# Shaping a minibinder for a DUF302 protein

The target was a bacterial DUF302 domain-containing protein.

Target sequence: MLYTVESRKPVATICEDLAKACAEEKFGLLAVYDLMEKMREKGIEFGGECVIFEVCNPLKALQMLEKNPELSTVLPCRIAVFRASDGRMRISAIRPTALMEFYGSVDLQGAAAEVEKTLKKIVDRAAR

Starting minibinder sequence: NSYESTREELKAILRRLRDEVREEAEKFDDIEALQIAMIAFAFIAQVVFPSHSERINELESEFFRAKDEESKKESVNELRSYVDELLR

The two are predicted to dock like this:
């Protein structure tokens, strides 16, 4: 289950606002994938805009992984910024509470809800 | 093309963040503001230069591990210098 917000801003402005929103919440960037660049490197023309960001608060991620190492399959938080078919940019992430529901991890539902609140703030501010 | 225009916009943003982190480090009167400036600077540096993410993250981590003002300022200068080389 996704959390998605639209934006009329250019991708560079979304990236800056995402960076500032993450910084204020102490979320750092662990990895970024520019799919257009990646496809071009392989000789494939990709006409769309899609950038994938993997972000986390390292201390909170460590606490979660220490309790359940299997969460390494779903952390860090992944945020996608892409252009939809209607020409508008979208910022989308899987909700942490939806992931924990899939895992059946009752002990982690509270932590997932806290992360999800922060993630929604970050996405909203990046879109706005 | 729009890819090249986006990259130039991101580089302009990166230069502004480079200046902001320098200004916060020179003032050194609000450690939280400096930490936020460092995170945002490292974030955009990785967006512009994703193949350098490992080194950028390492330099950012050195800043957070540094325990005094002088060591933190040195870490800021190391990351700024690294990014300056990439922007040339």
């Amino acid at each position: 289950m996704l959390y998605t917000v639209e934006s009329r801003k250019p991708v560079a402005t979304i990236c800056e606002d995402l960076a500032k929103a993450c910084a204020e919440e102490k979320f750092g960037l662990l990895a970024v994938y520019d799919l257009m660049e990646k496809m071009r490197e392989k000789g494939i023309e990709f006409g769309g805009e899609c950038v994938i960001f993997e972000v986390c608060n390292p201390l909170k991620a460590l606490q979660m992984l220490e309790k359940n190492p299997e969460l390494s399959t779903v952390l860090p938080c992944r945020i996608a910024v892409f252009r939809a078919s209607d020409g508008r940019m979208r910022i989308s992430a899987i909700r942490p509470t939806a992931l924990m529901e899939f895992y059946g991890s009752v002990d982690l539902q509270g932590a997932a809800a806290e992360v999800e609140k922060t993630l929604k703030k970050i996405v909203d501010r990046a879109a706005r | 093309n729009s890819y090249e225009s986006t990259r130039e916009e991101l580089k302009a943003i990166l230069r502004r963040l480079r200046d902001e982190v320098r200004e916060e480090a020179e003032k050194f009167d609000d450690i939280e503001a400096l930490q936020i400036a460092m995170i945002a600077f490292a974030f955009i540096a990785q967006v512009v230069f994703p193949s350098h993410s490992e080194r950028i993250n390492e330099l950012e981590s050195e800043f957070f591990r540094a325990k005094d003002e002088e060591s933190k300022k040195e870490s800021v200068n190391e990351l700024r210098s690294y990014v300056d080389e990439l922007l040339r």

Every structure and binding outcome here was predicted by computer, and none was measured.

## 1. Q46Y and N57M

The starting binder served as the first reference. Its Q46, in helix 2, rested against target L29, while N57, in helix 3, grazed target L29 and L30. Introducing Q46Y and N57M was predicted to lower binding sharply, and both were dropped. No reliable complex emerged. Tyrosine may have been too bulky beside target L29, though either replacement could have been responsible.

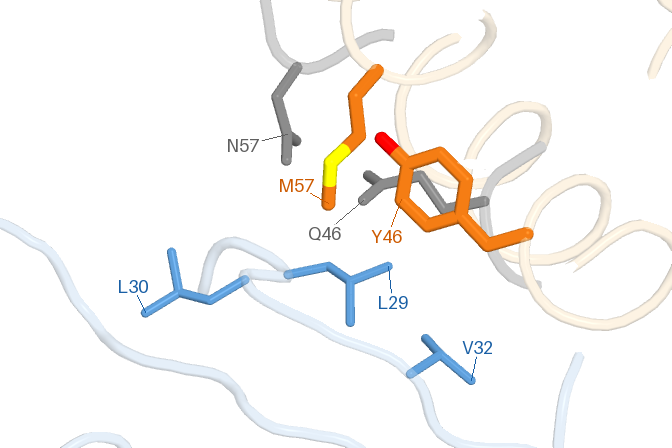
Q46Y and N57M near target L29, L30 and V32, with old side chains in gray, new ones in orange and target residues in blue. In every panel, a dashed line is a polar contact in that particular model; the text follows the consensus of the predictions, so the two can differ.

## 2. Y3M and I36L

Binder Y3, in helix 1, lay against target M36 and R40, and I36, in helix 2, against target A23 and E24. Computed binding was weaker with Y3M and I36L, so the reference stood. Leucine kept both partners, but methionine reached only target M36, suggesting that the broad tyrosine ring covered this patch better.

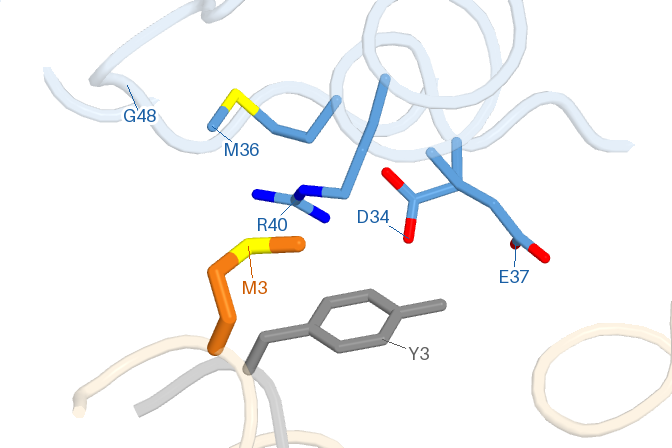
Y3M beside target M36, E37 and R40.

## 3. E9F and F43M

Binder E9, in helix 1, touched target A12. F43, in helix 2, nestled among target L18, A19, C22, L29, F53 and V55. E9F and F43M rendered the modelled binder less potent than the reference and were discarded. The binder shifted, with its F9 meeting target V11, A12, C15 and V51, and its M43 only target A23 and L29. Methionine probably filled the hydrophobic pocket less well than a ring.

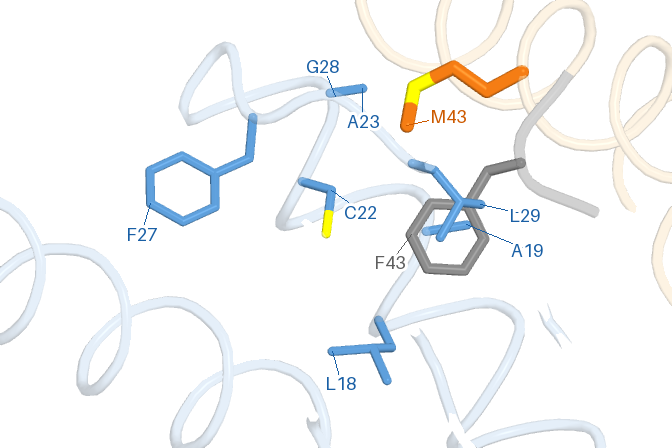
F43M among target L18, A19, C22, A23 and L29.

## 4. L10Y and I36M

Binder L10, in helix 1, sat against target A12, and I36 against target A23 and E24. According to the prediction, the variant with L10Y and I36M bound far worse than the reference, which was retained. Its placement was too uncertain to interpret, although crowding by the larger tyrosine was one possible cause.

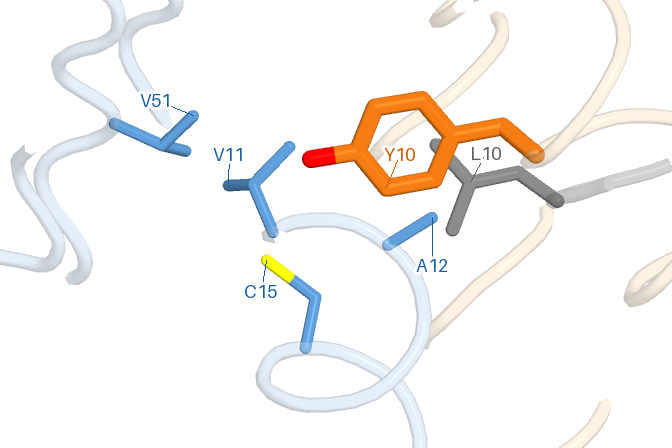
L10Y near target V11, A12, C15 and V51.

## 5. L10K and E32S

L10K put a charge on the binder residue facing target A12, while E32S shortened a helix 2 residue that brushed target K26. The pair appeared highly detrimental to predicted binding and was rejected. No dependable arrangement was found. Together with design 4, this hinted that position 10 preferred a moderately sized nonpolar residue, though neither design changed it alone.

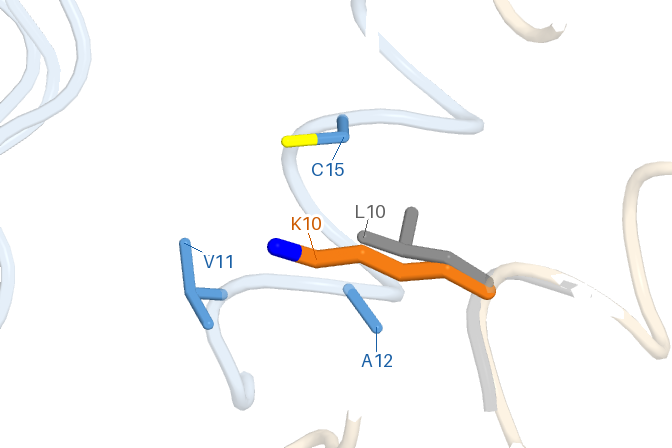
L10K, overlaid on the reference pose, near target V11, A12 and C15.

## 6. A40V and F43W

Binder A40, in helix 2, skimmed target A19 and A23, one turn from F43 in its pocket. Introducing A40V and F43W was predicted to leave binding about the same, so the reference stayed.

Tryptophan kept the pocket contacts, and valine met target A19 and K20. Gains elsewhere, including a hydrogen bond from binder T6 to target E49, came with lost contacts at binder E9 and I36. The pocket seemed able to accept a larger, mostly nonpolar ring.

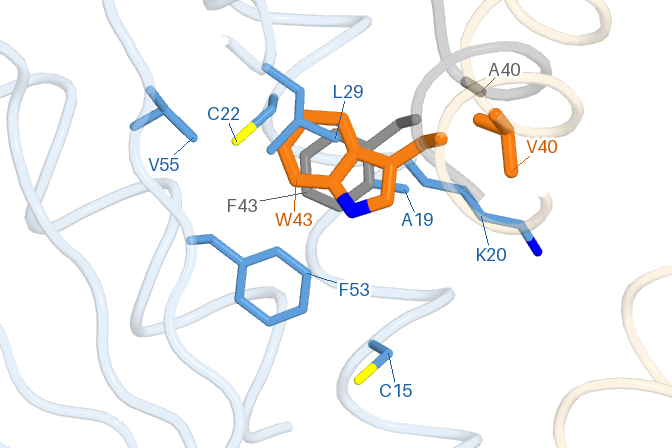
F43W and A40V with target A19, K20, C22, L29, F53 and V55.

## 7. I39M and Q46I

In helix 2, binder I39 leaned on target A23 and K26, and Q46 on target L29. Computed binding was tighter with I39M and Q46I, and this design became the reference. Both positions kept their partners, and binder L10 gained target C15. Isoleucine plausibly suited the nonpolar target L29 better than glutamine had, while flexible methionine may have fitted more closely along target K26. Their contributions could not be separated.

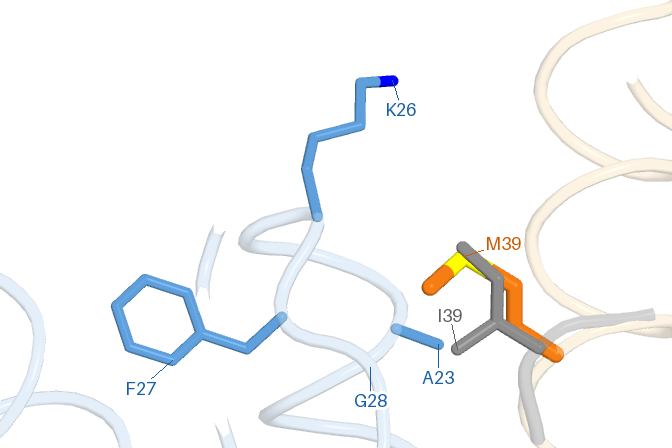
I39M beside target A23, K26, F27 and G28.

## 8. Y3V and F43L

In the new reference, binder Y3 touched target M36 and E37, and F43 touched target L18, A19, C22, L29 and F53. Y3V and F43L rendered the modelled binder far less potent, and neither was kept. The prediction settled on no clear binding mode. Trading both rings for smaller side chains probably removed too much packing surface.

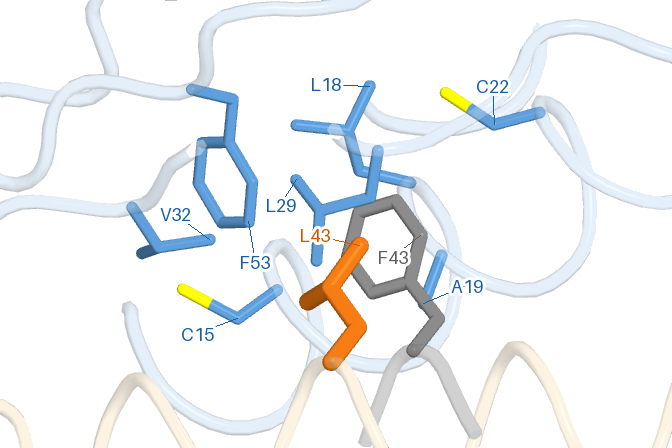
F43L among target L18, A19, C22, L29 and F53.

## 9. R16H and I46K

Binder R16, in helix 1, formed a salt bridge with target E16, close to the like charge of target K20. Binder I46 covered target L29. According to the prediction, the variant with R16H and I46K bound far worse, leaving the reference in place. It could not be positioned reliably. The shorter, mostly neutral histidine would probably forfeit the salt bridge, and lysine would bring charge to a nonpolar contact.

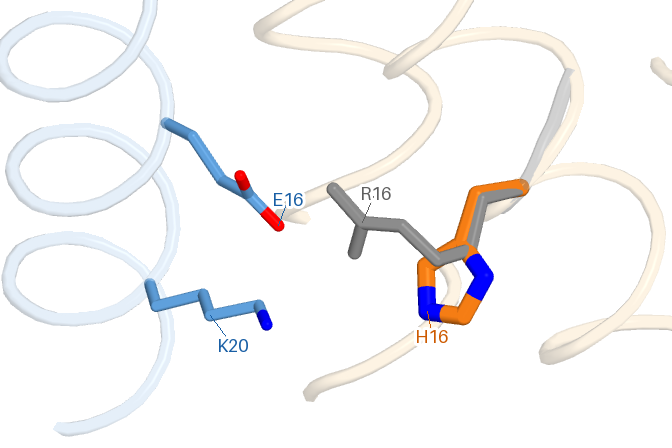
R16H, overlaid on the reference pose, beside target E16 and K20.

## 10. Q35E and I44M

In helix 2, binder Q35 had no consistent partner, while I44 lay against target C15 and A19. Q35E and I44M appeared beneficial to predicted binding and joined I39M and Q46I in the reference.

Binder E35 formed a salt bridge with target K26, and methionine kept the isoleucine's partners. Binder P50 also reached target V32, and binder N57 hydrogen-bonded to the backbone of target L29. The charge pair, a subtly different seating, or both could have explained the gain.

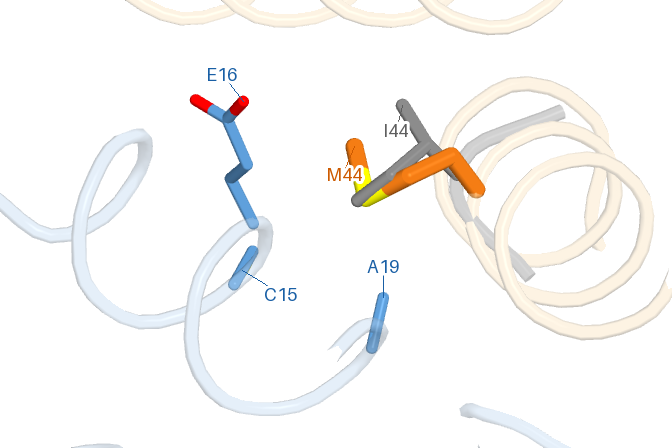
I44M beside target C15, E16 and A19.

## 11. F43Y and M44I

F43Y added a hydroxyl to the binder's pocket ring, and M44I restored the original residue facing target C15 and A19. Introducing them was predicted to lower binding greatly, and both were dropped. No trustworthy complex resulted. Since earlier references had accommodated isoleucine at 44, the likelier cause was the cost of burying a polar hydroxyl among nonpolar side chains.

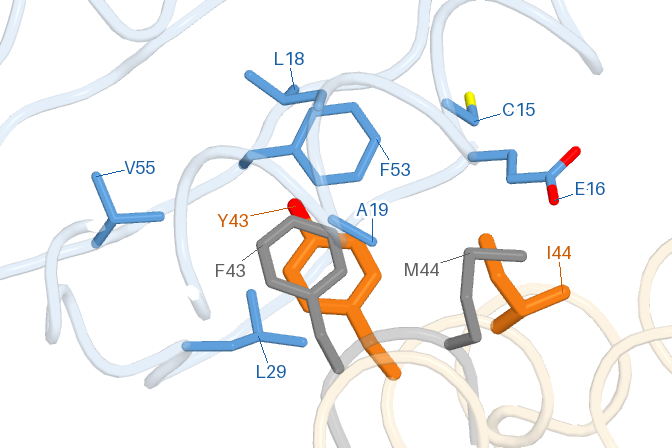
F43Y and M44I with target C15, L18, A19, L29, F53 and V55.

## 12. E32Q and I46L

Binder E32 lay just within reach of target K26, and I46 sat on target L29. Computed binding was weaker with E32Q and I46L, so the reference held. Glutamine found no lasting partner. Leucine still touched target L29, but the contacts recently gained by binder P50 and N57 disappeared. Different branching may have altered the seating, or the negative charge near target K26 may have mattered.

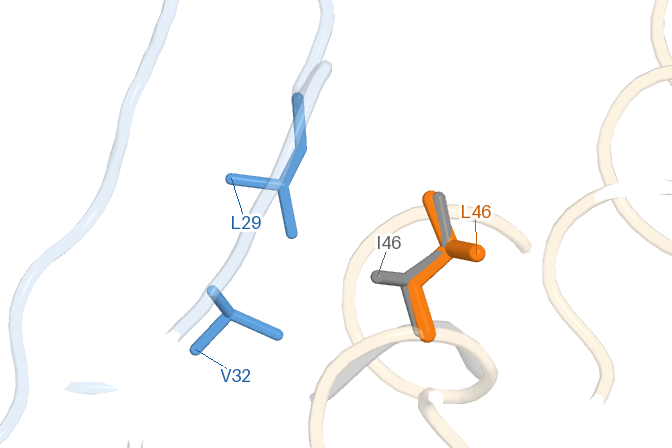
I46L beside target L29 and V32.

## 13. I36L and V47L

Along helix 2, binder I36 met target A23 and E24, and V47 met target C15. I36L and V47L rendered the modelled binder much less potent than the reference and were discarded.

Binder L36 kept its partners and L47 added target F53. However, binder L10 and M44 both lost target C15, and binder E35 lost its salt bridge. Extra bulk at 47 may have displaced its neighbours, though I36L had also featured in the weaker prediction for design 2.

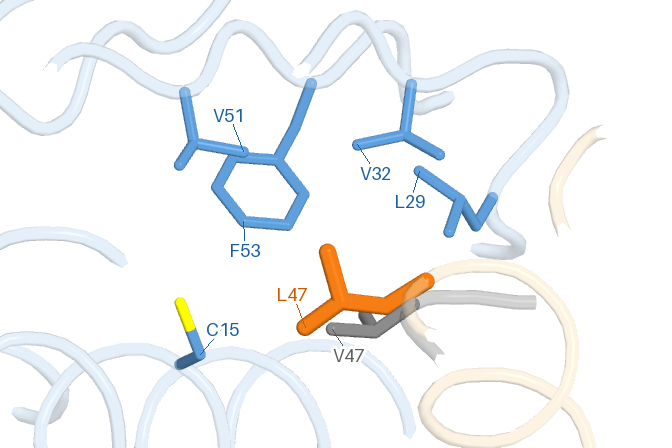
V47L among target C15, L29, V32, V51 and F53.

## 14. R16E and A40W

R16E reversed the binder charge paired with target E16, and A40W enlarged a residue lightly touching target A19 and A23. According to the prediction, this variant bound far worse than the reference, which was retained. No convincing bound structure emerged. Repulsion from target E16 was plausible, as was a clash between tryptophan and the target helix, where the smaller valine had fitted.

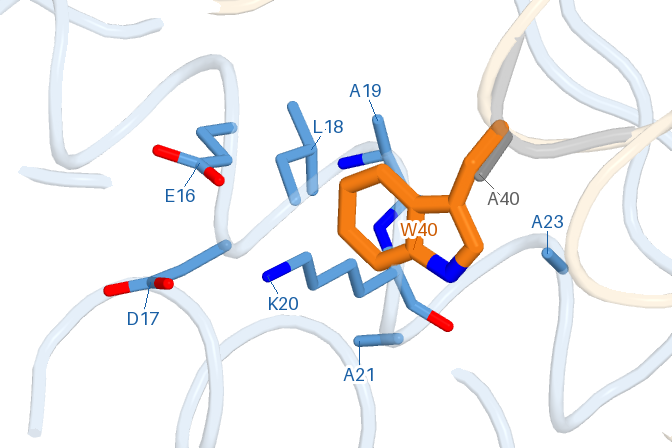
A40W, overlaid on the reference pose, near target E16, A19, K20 and A23.

## 15. F43L and V47I

Binder F43 occupied the hydrophobic pocket, with V47 a turn away on target C15. F43L and V47I appeared strongly detrimental to predicted binding and were rejected. Leucine touched target A19, C22, A23 and L29 but no longer reached L18 or F53. Isoleucine added target L29 and F53, yet these contacts apparently could not substitute for a ring filling the pocket.

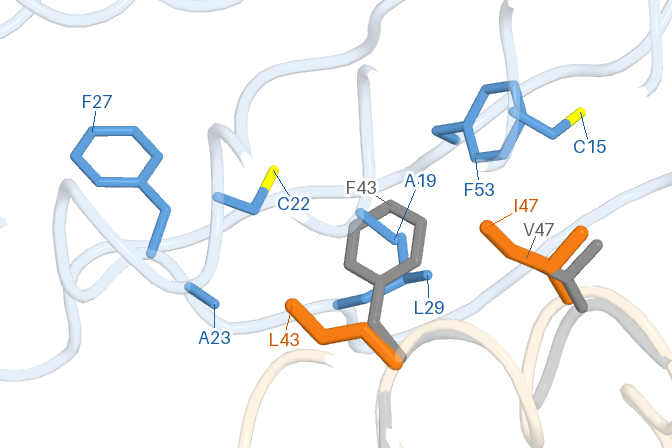
F43L and V47I with target C15, A19, C22, A23, L29 and F53.

## 16. I13V and E35A

Binder I13, in helix 1, rested on target A12 and E16, while E35 paired with target K26. Introducing I13V and E35A was predicted to lower binding, and the reference stood.

Valine kept both partners, but alanine gave up the salt bridge, and binder N57 lost its hydrogen bond. Binder E20 gained a salt bridge to target K20 while approaching the like-charged target E16. The losses may have outweighed that gain, though neither replacement was tested alone.

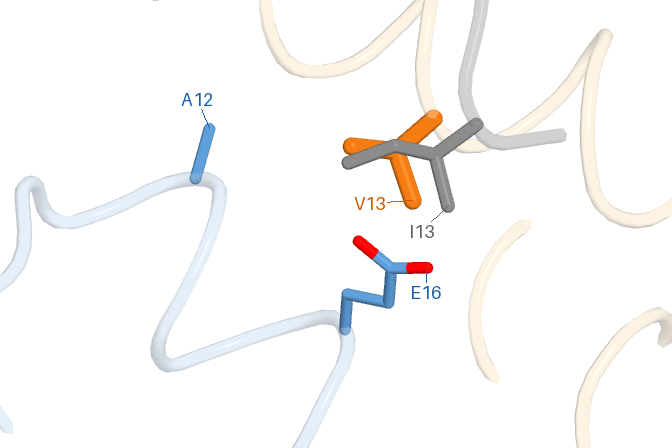
I13V beside target A12 and E16.

## 17. F43L and I46K

F43L and I46K changed the binder's pocket ring and its neighbour, both of which touched target L29. Computed binding was far weaker than for the reference, and neither was kept. The binder's position was unresolved. Each replacement had already accompanied a large predicted loss, consistent with this patch favoring a ring in the pocket and an uncharged residue beside it.

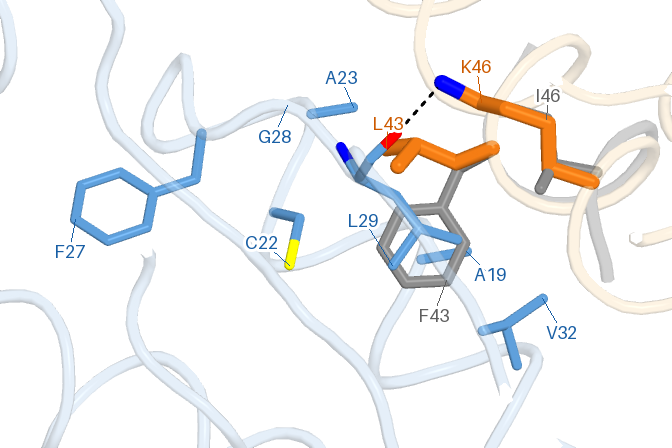
F43L and I46K near target A19, C22, A23, L29 and V32.

## 18. E8R and I13A

In helix 1, binder E8 made no regular contact with the target, while I13 touched target A12 and E16. E8R and I13A rendered the modelled binder more potent than the reference, and both were kept.

Arginine found no stable partner, and alanine retained only target E16. Binder L17 now met target K20, and binder E20 formed a salt bridge with that lysine, despite nearing target E16. Binder E35 lost its salt bridge, and binder E9 and M44 lost target A12 and A19, respectively. A smaller residue at 13 may have let helix 1 settle differently, but the contacts did not reveal what R8 contributed.

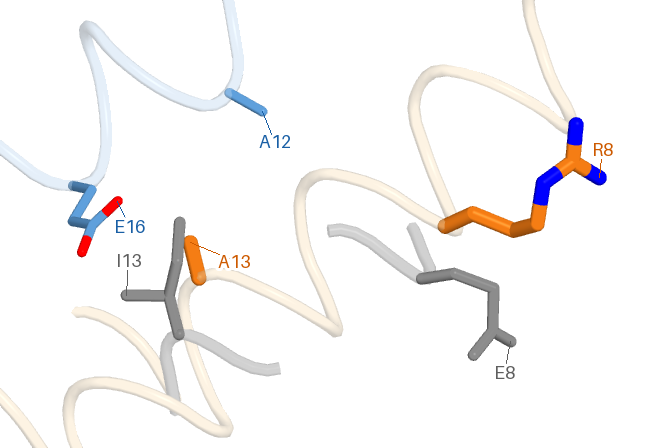
I13A and E8R with target A12 and E16.

## The final design

Design 18 was the best overall and was predicted to bind far better than the start, with a confidently modelled interface. It carried E8R, I13A, Q35E, I39M, I44M and Q46I.

Final sequence: NSYESTRRELKAALRRLRDEVREEAEKFDDIEALEIAMMAFAFMAIVVFPSHSERINELESEFFRAKDEESKKESVNELRSYVDELLR

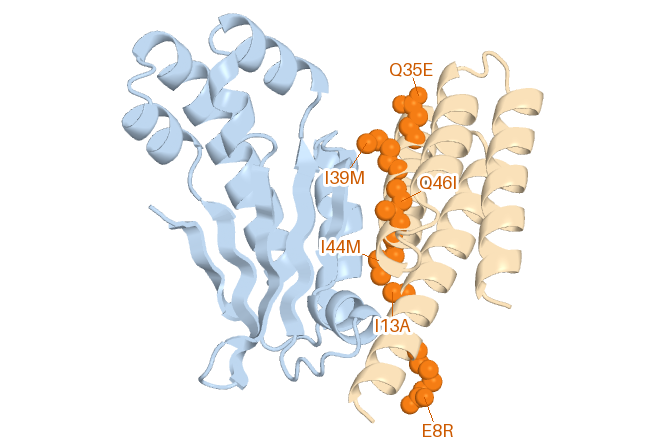
The whole final complex, with the target in pale blue, the binder in pale orange and side chains that differ from the start as orange spheres.

## What this target wants from a binder

The predictions favored a nonpolar face on helix 2, centred on binder F43 in the pocket formed by target L18, A19, C22, L29, F53 and V55. Around it, they favored binder I46 on target L29, binder M44 and V47 on target C15, and binder I36 and M39 around target A23, with a small residue at binder position 40.

On helix 1, the preferred design had tyrosine at 3 against target M36, E37 and R40, leucine at 10 against target A12 and C15, and alanine at 13. Binder L17 lay across target E16 and K20, whose charges were matched by binder R16 and E20. A salt bridge from binder E35 to target K26 may have helped earlier but was absent from the best design.

Because replacements came in pairs, the warnings remain inferences. At binder position 43, the predictions tolerated tryptophan but disfavored designs with leucine, methionine or tyrosine. They also disfavored lysine or tyrosine at 10 and 46, leucine at 36 and 46, tryptophan at 40, extra bulk at 47, and the loss of Y3 or R16.